# Design review: a nanobody against a Xanthomonadales cysteine methyltransferase

Target, a cysteine methyltransferase from Xanthomonadales (possibly a single domain): MKDMKSPLDFAHPGICRVIQSIPRGRVASYGEIAARAGLPRRARLVGRVLREADASLALPWHRVVRADGCLAFAPGSVAFIEQRRRLSREGIEMTGRRVDLRRFGWQHDLDAELWAPTDA

Starting nanobody, numbered sequentially along the chain: EVQLVESGGGLVQPGGSLTLSCAASGFTFSSYEMAWYRQAPGKKRELVAGIFFDGSTYYMDSVKGRFTISRDNAKNSVYLQMNSLRAEDTAVYYCAAQNHNSPGDPPYWGQGTLVTVSS

Structure prediction before any mutation:
């Protein structure tokens, strides 16, 4: 039976796998995660999955940022304070509330597609 | 069942001290971020201080230098030492807990303990 038992059940294994795959020292936007999971334009769903995922999955939620690189949590909140701390430990620099996605974005041009012939 | 039970509140004069305690049960305490919030009558609940699962601490500007948060993982407890208390510290104080693997605001809260600073 694949029915979800509760809203907190693992309802989106594709989204969780994409989040788990974000490398240490890199970040990805909600929209990029949704697109990689085959669900373009479902960025809000990624946020819900992060909030509702079982804690045992240990999703690297701190590596998820908004499309402009800003952290999604209010400055001074516990979540903002913790996310900034975790990103700093991974060597990810912030300017104010923002991560520079050109420097720290997950996009790996050489690894983006396994079937991309120009990787060599 | 997750439970957070605060204690140590009471009436104290300005400039006085109190230690609040929060006893936790129903989860693996060493995996949780712990925080103290407070809510004065007619005000929004506000963060006061927190302690990460690894023991690192942070404080809001209004309490820096006066309050100290600590944890004892062997006793499943978190503490708030409050010194140099002021009338504006009067509030119900709440212990809150969140698994360090979960984002967002804490889902677990105690029932609160009242601190009154009376001049």
């Amino acid at each position: 039976m694949k029915d979800m038992k509760s809203p907190l059940d693992f309802a989106h294994p594709g989204i969780c796998r994409v989040i788990q795959s974000i490398p240490r020292g890199r970040v990805a936007s909600y929209g990029e995660i949704a697109a990689r999971a085959g669900l373009p334009r479902r960025a809000r769903l990624v946020g819900r999955v992060l909030r509702e995922a079982d804690a045992s999955l240990a999703l690297p939620w701190h590596r998820v940022v908004r499309a402009d690189g800003c952290l999604a949590f209010a400055p001074g909140s516990v979540a903002f304070i913790e996310q900034r701390r975790r990103l700093s430990r991974e060597g990810i620099e912030m300017t104010g509330r923002r991560v520079d996605l050109r420097r720290f974005g997950w996009q790996h041009d050489l690894d983006a597609e396994l079937w991309a012939p120009t990787d060599a | 069942e997750v439970q957070l039970v605060e204690s140590g509140g009471g009436l104290v004069q300005p400039g006085g001290s109190l230690t609040l305690s929060c006893a936790a049960s129903g989860f693996t305490f060493s995996s949780y971020e712990m925080a103290w919030y407070r809510q004065a009558p007619g005000k929004k609940r506000e963060l006061v201080a927190g302690i990460f699962f690894d023991g690192s601490t942070y404080y809001m500007d209004s309490v820096k230098g006066r309050f100290t948060i600590s944890r004892d993982n062997a006793k499943n407890s978190v503490y708030l030492q409050m010194n140099s208390l002021r009338a504006e510290d009067t509030a119900v104080y709440y212990c809150a807990a969140q698994n360090h693997n979960s984002p967002g605001d804490p889902p677990y809260w105690g029932q609160g303990t009242l601190v009154t600073v009376s001049s």

Every structure here was predicted and every binding outcome inferred from those predictions; nothing was measured.

## Aromatic side chains in CDR2 and CDR3

For the binder carrying Phe52Glu, predicted association with the target was strongly disfavored relative to the starting design, which remained the parent. In CDR2, Phe52 had rested against Ile81, Glu82 and Arg85 of a target helix. With glutamate, no reliable binding pose emerged, plausibly because it removed a broad nonpolar surface and put negative charge near target Glu82.

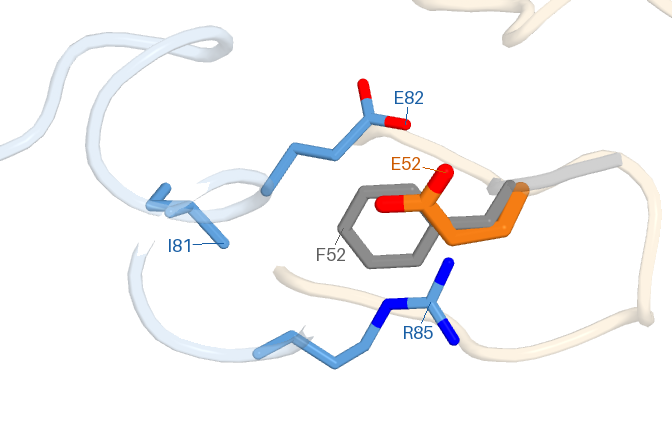
Phe52Glu laid onto the parent's pose beside target Ile81, Glu82 and Arg85, with the old side chain gray, the new one orange and target residues blue. The close-ups each come from a single predicted structure, whose polar contacts are dashed; the text follows the consensus of the predictions, so the two can differ.

Compared with the parent, the candidate carrying Gly104Trp showed a gain in predicted affinity. The CDR3 glycine had only grazed target Phe73 and Ala79, whereas tryptophan lay against Leu50, Arg51, Trp61 and Phe73. Although other contacts also shifted, covering this largely hydrophobic patch with an indole ring probably explained the gain. This candidate became the parent.

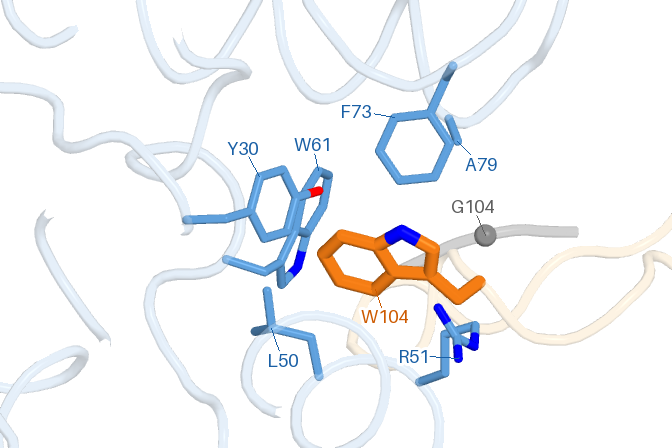
Gly104Trp with target Tyr30, Leu50, Arg51, Trp61, Phe73 and Ala79.

Next came Phe53Tyr; relative to the parent, modelled binding improved, and the mutation was kept. Phenylalanine had brushed target Arg85, and tyrosine made similarly light contact with Glu82 and Arg85. A hydroxyl may suit these charged surroundings, but the contacts did not clearly explain the improvement.

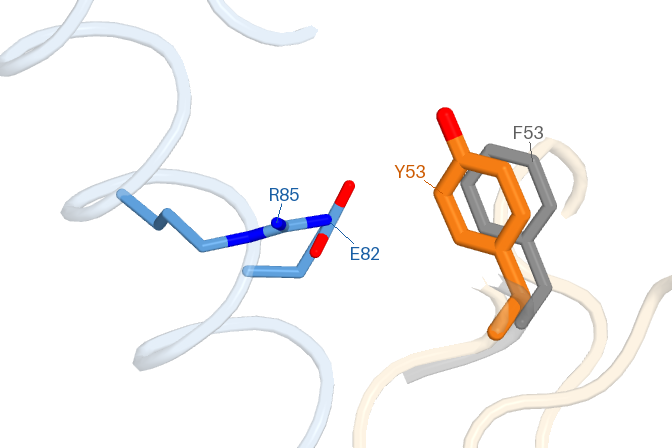
Phe53Tyr with target Glu82 and Arg85.

When Trp104Met was made, predicted binding went down sharply. The tryptophan had spanned target Leu50, Arg51, Trp61 and Phe73, and the methionine candidate could not be placed with confidence. Hydrophobicity alone seemed insufficient, since a thin, flexible chain offers less surface than a rigid ring system. Trp104 stayed.

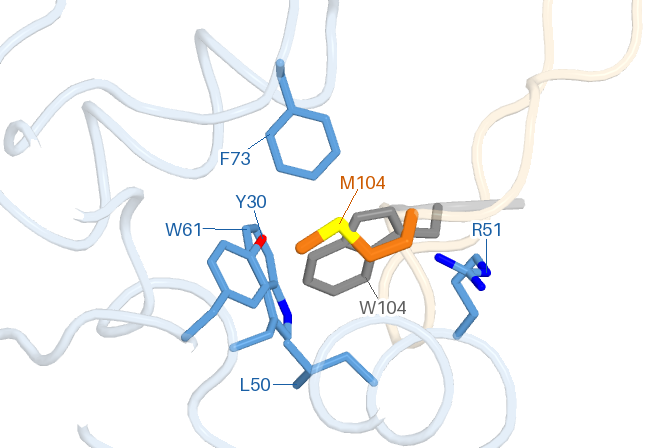
Trp104Met with target Tyr30, Leu50, Arg51, Trp61 and Phe73.

## Along the helix from target Val78 to Arg89

With Glu33Asn and Tyr58Leu applied together, computed binding fell steeply. In the parent, CDR1's Glu33 touched target Val78 and sat near the like-charged Glu82, while CDR2's Tyr58 leaned on target Ile81. The candidate had no dependable pose, so the loss could not be assigned to either mutation. Neither was kept.

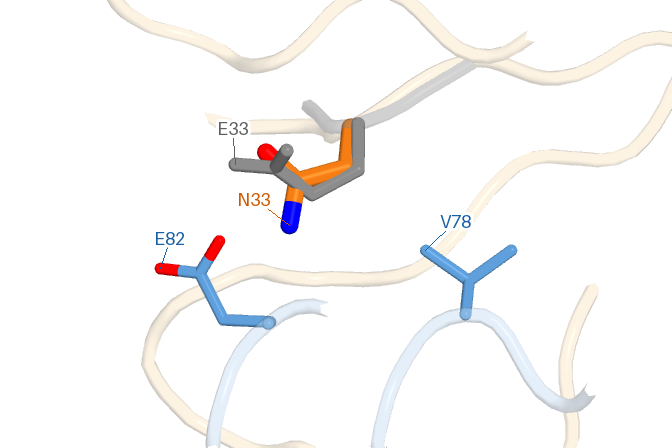
Glu33Asn with target Val78 and Glu82.

The Asp54Leu variant was predicted to bind far less strongly and was dropped. Aspartate had formed salt bridges with target Arg85 and Arg89, whereas leucine found no lasting contact. These arginines apparently called for a negative partner, which a hydrocarbon side chain could not supply.

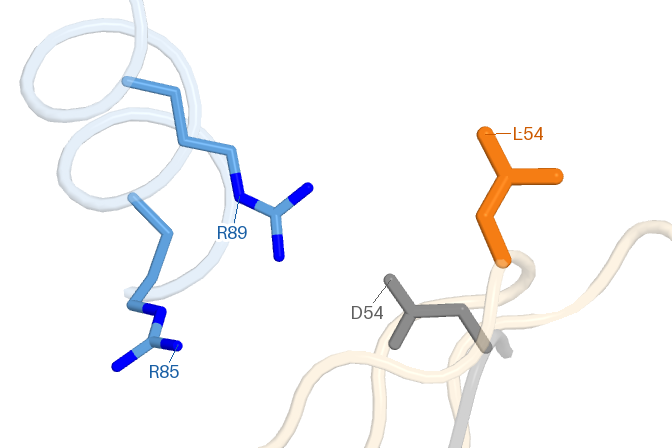
Asp54Leu with target Arg85 and Arg89.

For the candidate carrying Phe52Thr, modelled association was heavily disfavored relative to the parent. Phenylalanine's packing against target Ile81, Glu82 and Arg85 gave way to an uncertain pose. Threonine is small and uncharged, suggesting that losing the ring's surface was costly even without charge repulsion. The parent was unchanged.

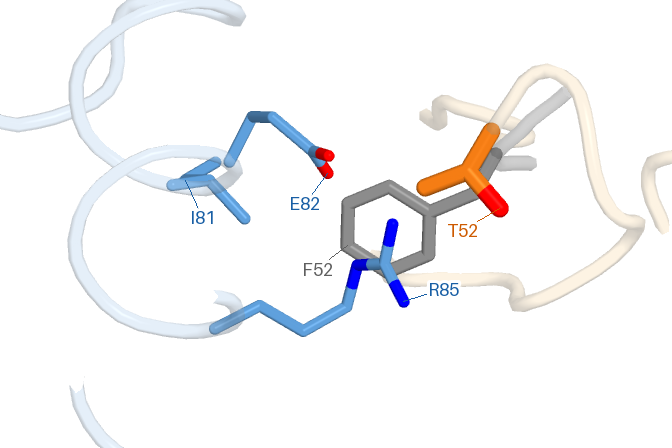
Phe52Thr with target Ile81, Glu82 and Arg85.

Against the same parent, the binder carrying Phe52Tyr showed a large loss of predicted affinity. It kept the ring that had met target Ile81, Glu82 and Arg85, yet yielded no trustworthy pose. The site may have lacked room or a hydrogen-bond partner for the added hydroxyl. Phe52 was retained.

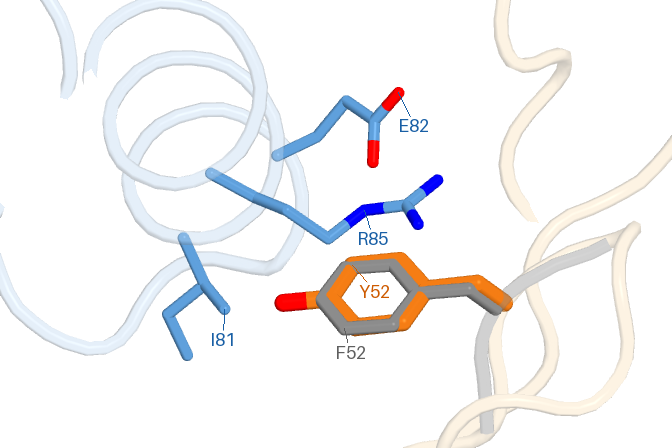
Phe52Tyr with target Ile81, Glu82 and Arg85.

Tyr58Gln followed; relative to the parent, computed binding deteriorated badly. Glutamine still touched target Ile81, as tyrosine had, while binder Asn101 lost contact with target Ala55. A slender polar side chain probably covered the isoleucine less effectively than a ring. The mutation was discarded.

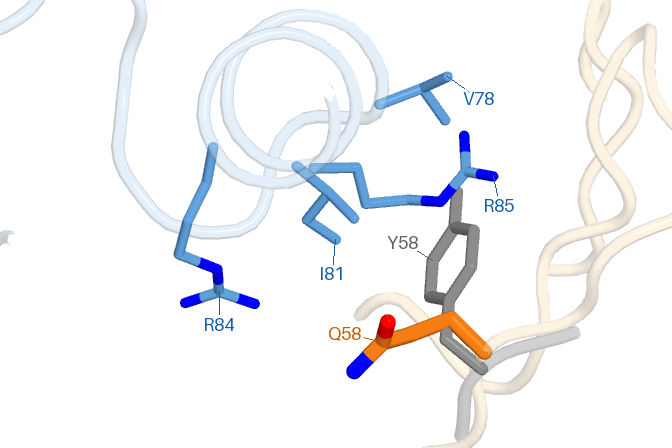
Tyr58Gln with target Val78, Ile81, Arg84 and Arg85.

Making Tyr58Glu and Asp105Glu together lowered predicted binding, and neither was carried forward. Position 58 still met target Ile81, and position 105 still only skimmed target Arg51. Elsewhere, binder Phe52 and His100 gained contacts, while Asn101 lost those with target Ala55 and Arg86. Removing the ring may have hurt, but the mutations' effects were not separated.

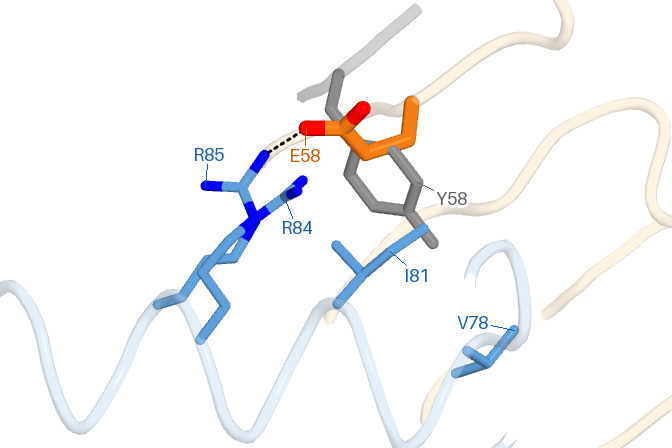
Tyr58Glu with target Val78, Ile81, Arg84 and Arg85.

## CDR3 and the surface around target Trp61

Once Pro103Thr was applied, expected binding dropped greatly. Proline had nestled against target Trp61 and Phe73, and threonine left the binder without a well-defined placement. Proline both packs well against aromatic rings and restricts the backbone, so it may also have positioned the neighboring Trp104. It was retained.

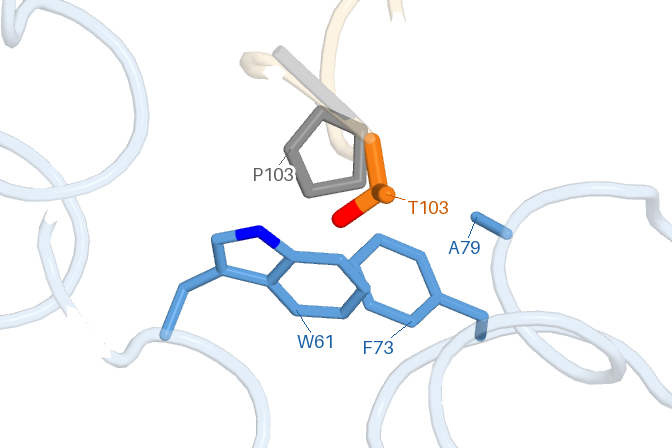
Pro103Thr laid onto the parent's pose, with target Trp61, Phe73 and Ala79.

The Ser102Arg variant was predicted to bind much more strongly and became the parent. Serine had scarcely reached target Ala55. Arginine packed against it and hydrogen-bonded to the backbone of target Arg51 and Ala53, although binder Tyr37 lost its packing against target Val78. The benefit probably came from reach, with a long side chain delivering hydrogen-bond donors to backbone carbonyls.

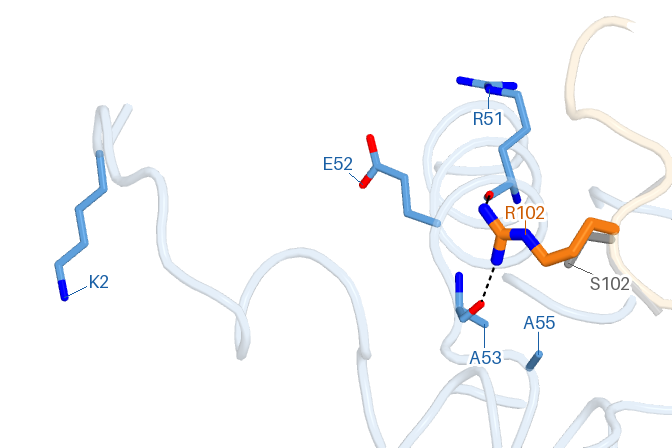
Ser102Arg with target Lys2, Arg51, Glu52, Ala53 and Ala55.

## Around target Val78, Ala79, Ile81 and Glu82

For the binder carrying Glu33Asp, computed association was disfavored relative to the parent, which was kept. The shorter acid largely gave up glutamate's contact with target Val78. Binder Ser56 and His100 gained contacts, but Asp54 lost its salt bridge to target Arg89 and Asn101 its hydrogen bond to target Arg86. Keeping the charge while losing the packing may have been a poor trade.

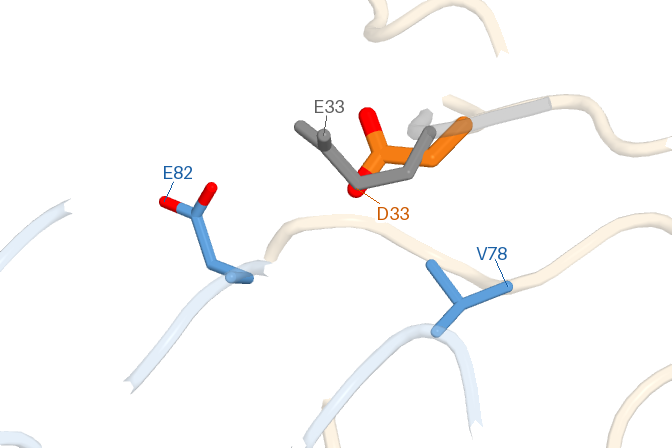
Glu33Asp with target Val78 and Glu82.

In comparison to the parent, the Pro103Leu candidate showed a severe loss of modelled affinity and was set aside. Leucine preserved proline's contacts with target Trp61, Phe73 and Ala79 and added Glu82, while binder Tyr37, Gln98 and Asn101 lost or exchanged contacts. Together with the threonine result, this suggested that proline's compact shape or backbone constraint mattered more than extra contact.

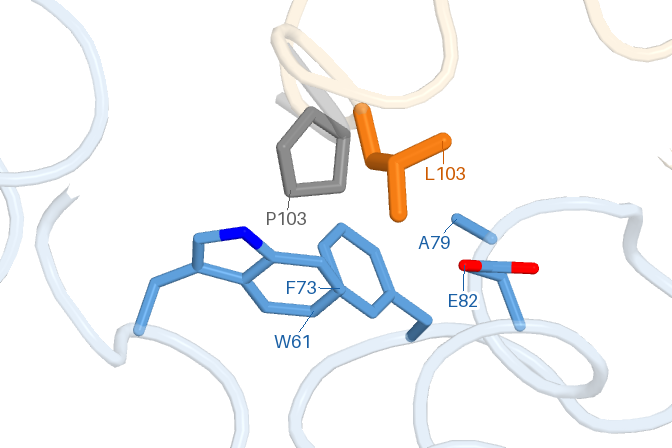
Pro103Leu with target Trp61, Phe73, Ala79 and Glu82.

For Tyr58Phe, predicted binding persisted essentially unchanged, and the parent kept tyrosine. Either ring rested on target Ile81, implying that the hydroxyl was dispensable. Binder Tyr37, Gln98 and Asn101 lost the same contacts as with Pro103Leu, so those losses alone were unlikely to explain that earlier drop.

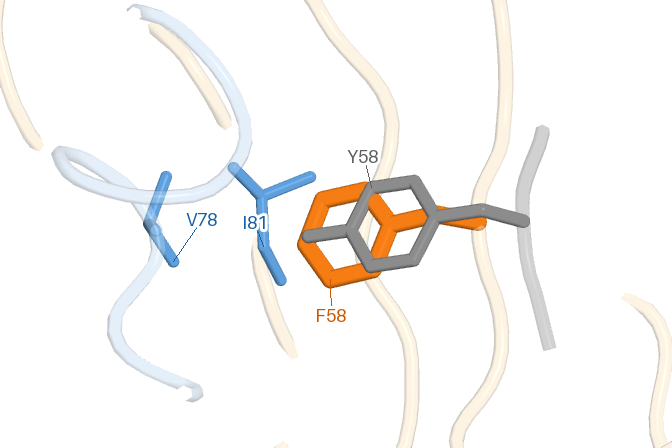
Tyr58Phe with target Val78 and Ile81.

When Phe52Leu was introduced, computed binding went down, and the parent stood. Leucine maintained phenylalanine's contacts with target Glu82 and Arg85 but no longer packed against Ile81. The penalty was milder than for glutamate, threonine or tyrosine, consistent with a site that preferred a wholly nonpolar side chain and was best filled by phenylalanine.

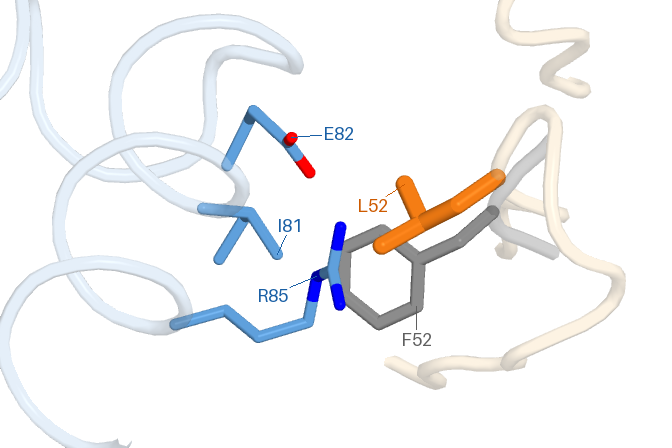
Phe52Leu with target Ile81, Glu82 and Arg85.

With Glu33Ser and Ser56Gly applied together, predicted binding went up, and both were carried forward. Unlike glutamate, Ser33 only grazed target Val78 and brought no negative charge near Glu82. Binder Ser56 had lightly touched target Arg85 and Arg89, whereas glycine made no consistent contact. Relief of repulsion was plausible, as was added backbone freedom in CDR2, but neither mutation was tested alone.

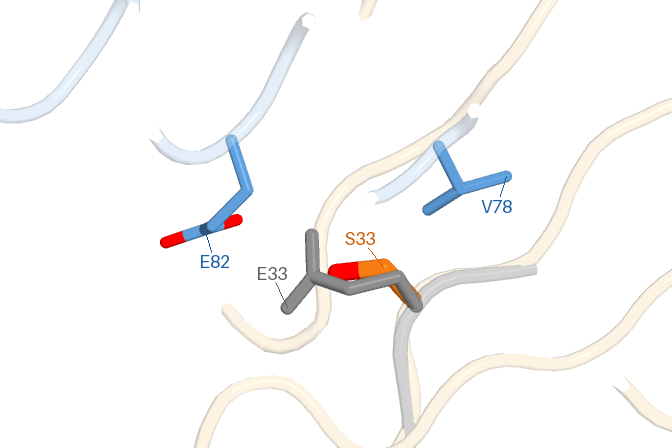
Glu33Ser with target Val78 and Glu82.

The Ser33His variant was expected to bind less strongly and was not adopted. Where serine had hardly touched the target, histidine pressed against Val78 and Glu82 and hydrogen-bonded to the latter. However, binder Asn101 lost its hydrogen bond to target Arg86, and Pro103 its contact with target Ala79. The larger side chain may have nudged CDR3 out of position.

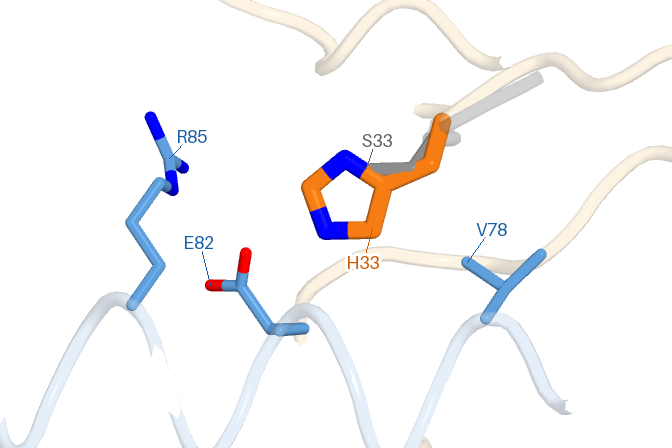
Ser33His with target Val78, Glu82 and Arg85.

## The interface as a whole

The best candidate combined Glu33Ser, Phe53Tyr, Ser56Gly, Ser102Arg and Gly104Trp. Its interface was modelled with confidence, and its predicted binding was far better than that of the starting design.

Final sequence: EVQLVESGGGLVQPGGSLTLSCAASGFTFSSYSMAWYRQAPGKKRELVAGIFYDGGTYYMDSVKGRFTISRDNAKNSVYLQMNSLRAEDTAVYYCAAQNHNRPWDPPYWGQGTLVTVSS

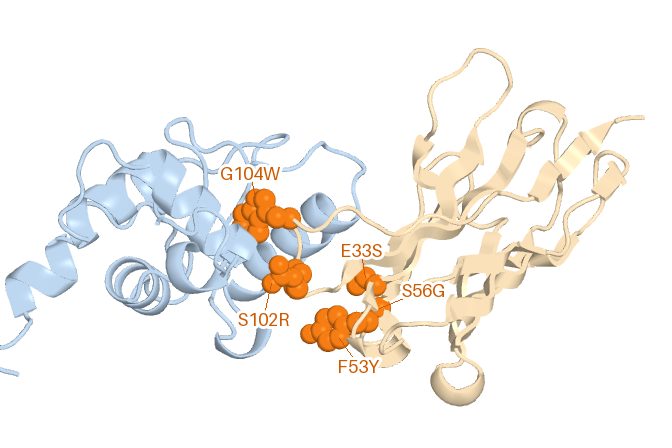
The final complex, with the target pale blue, the binder pale orange and side chains that differ from the start as orange spheres.

In CDR3, the predictions favored a large aromatic at 104 over target Leu50, Arg51, Trp61 and Phe73, proline at 103 beside it, and arginine at 102 reaching the target backbone at Arg51 and Ala53. In CDR2, they favored phenylalanine at 52 against the target helix, an acid at 54 for target Arg85 and Arg89, and tyrosine or phenylalanine at 58 over target Ile81. Binder Tyr37 and Gln98 gave support around target Val78, as did His100 and Asn101 at target Arg86. Tyrosine was preferred at 53, and a small, neutral serine at 33 when paired with glycine at 56.

The predictions argued against polar groups at 52, nonaromatic residues at 58, losing the charge at 54, aspartate or histidine at 33, and replacing Pro103 or Trp104. They favored side chains matched to each site in shape and charge over those that simply touched more of the target.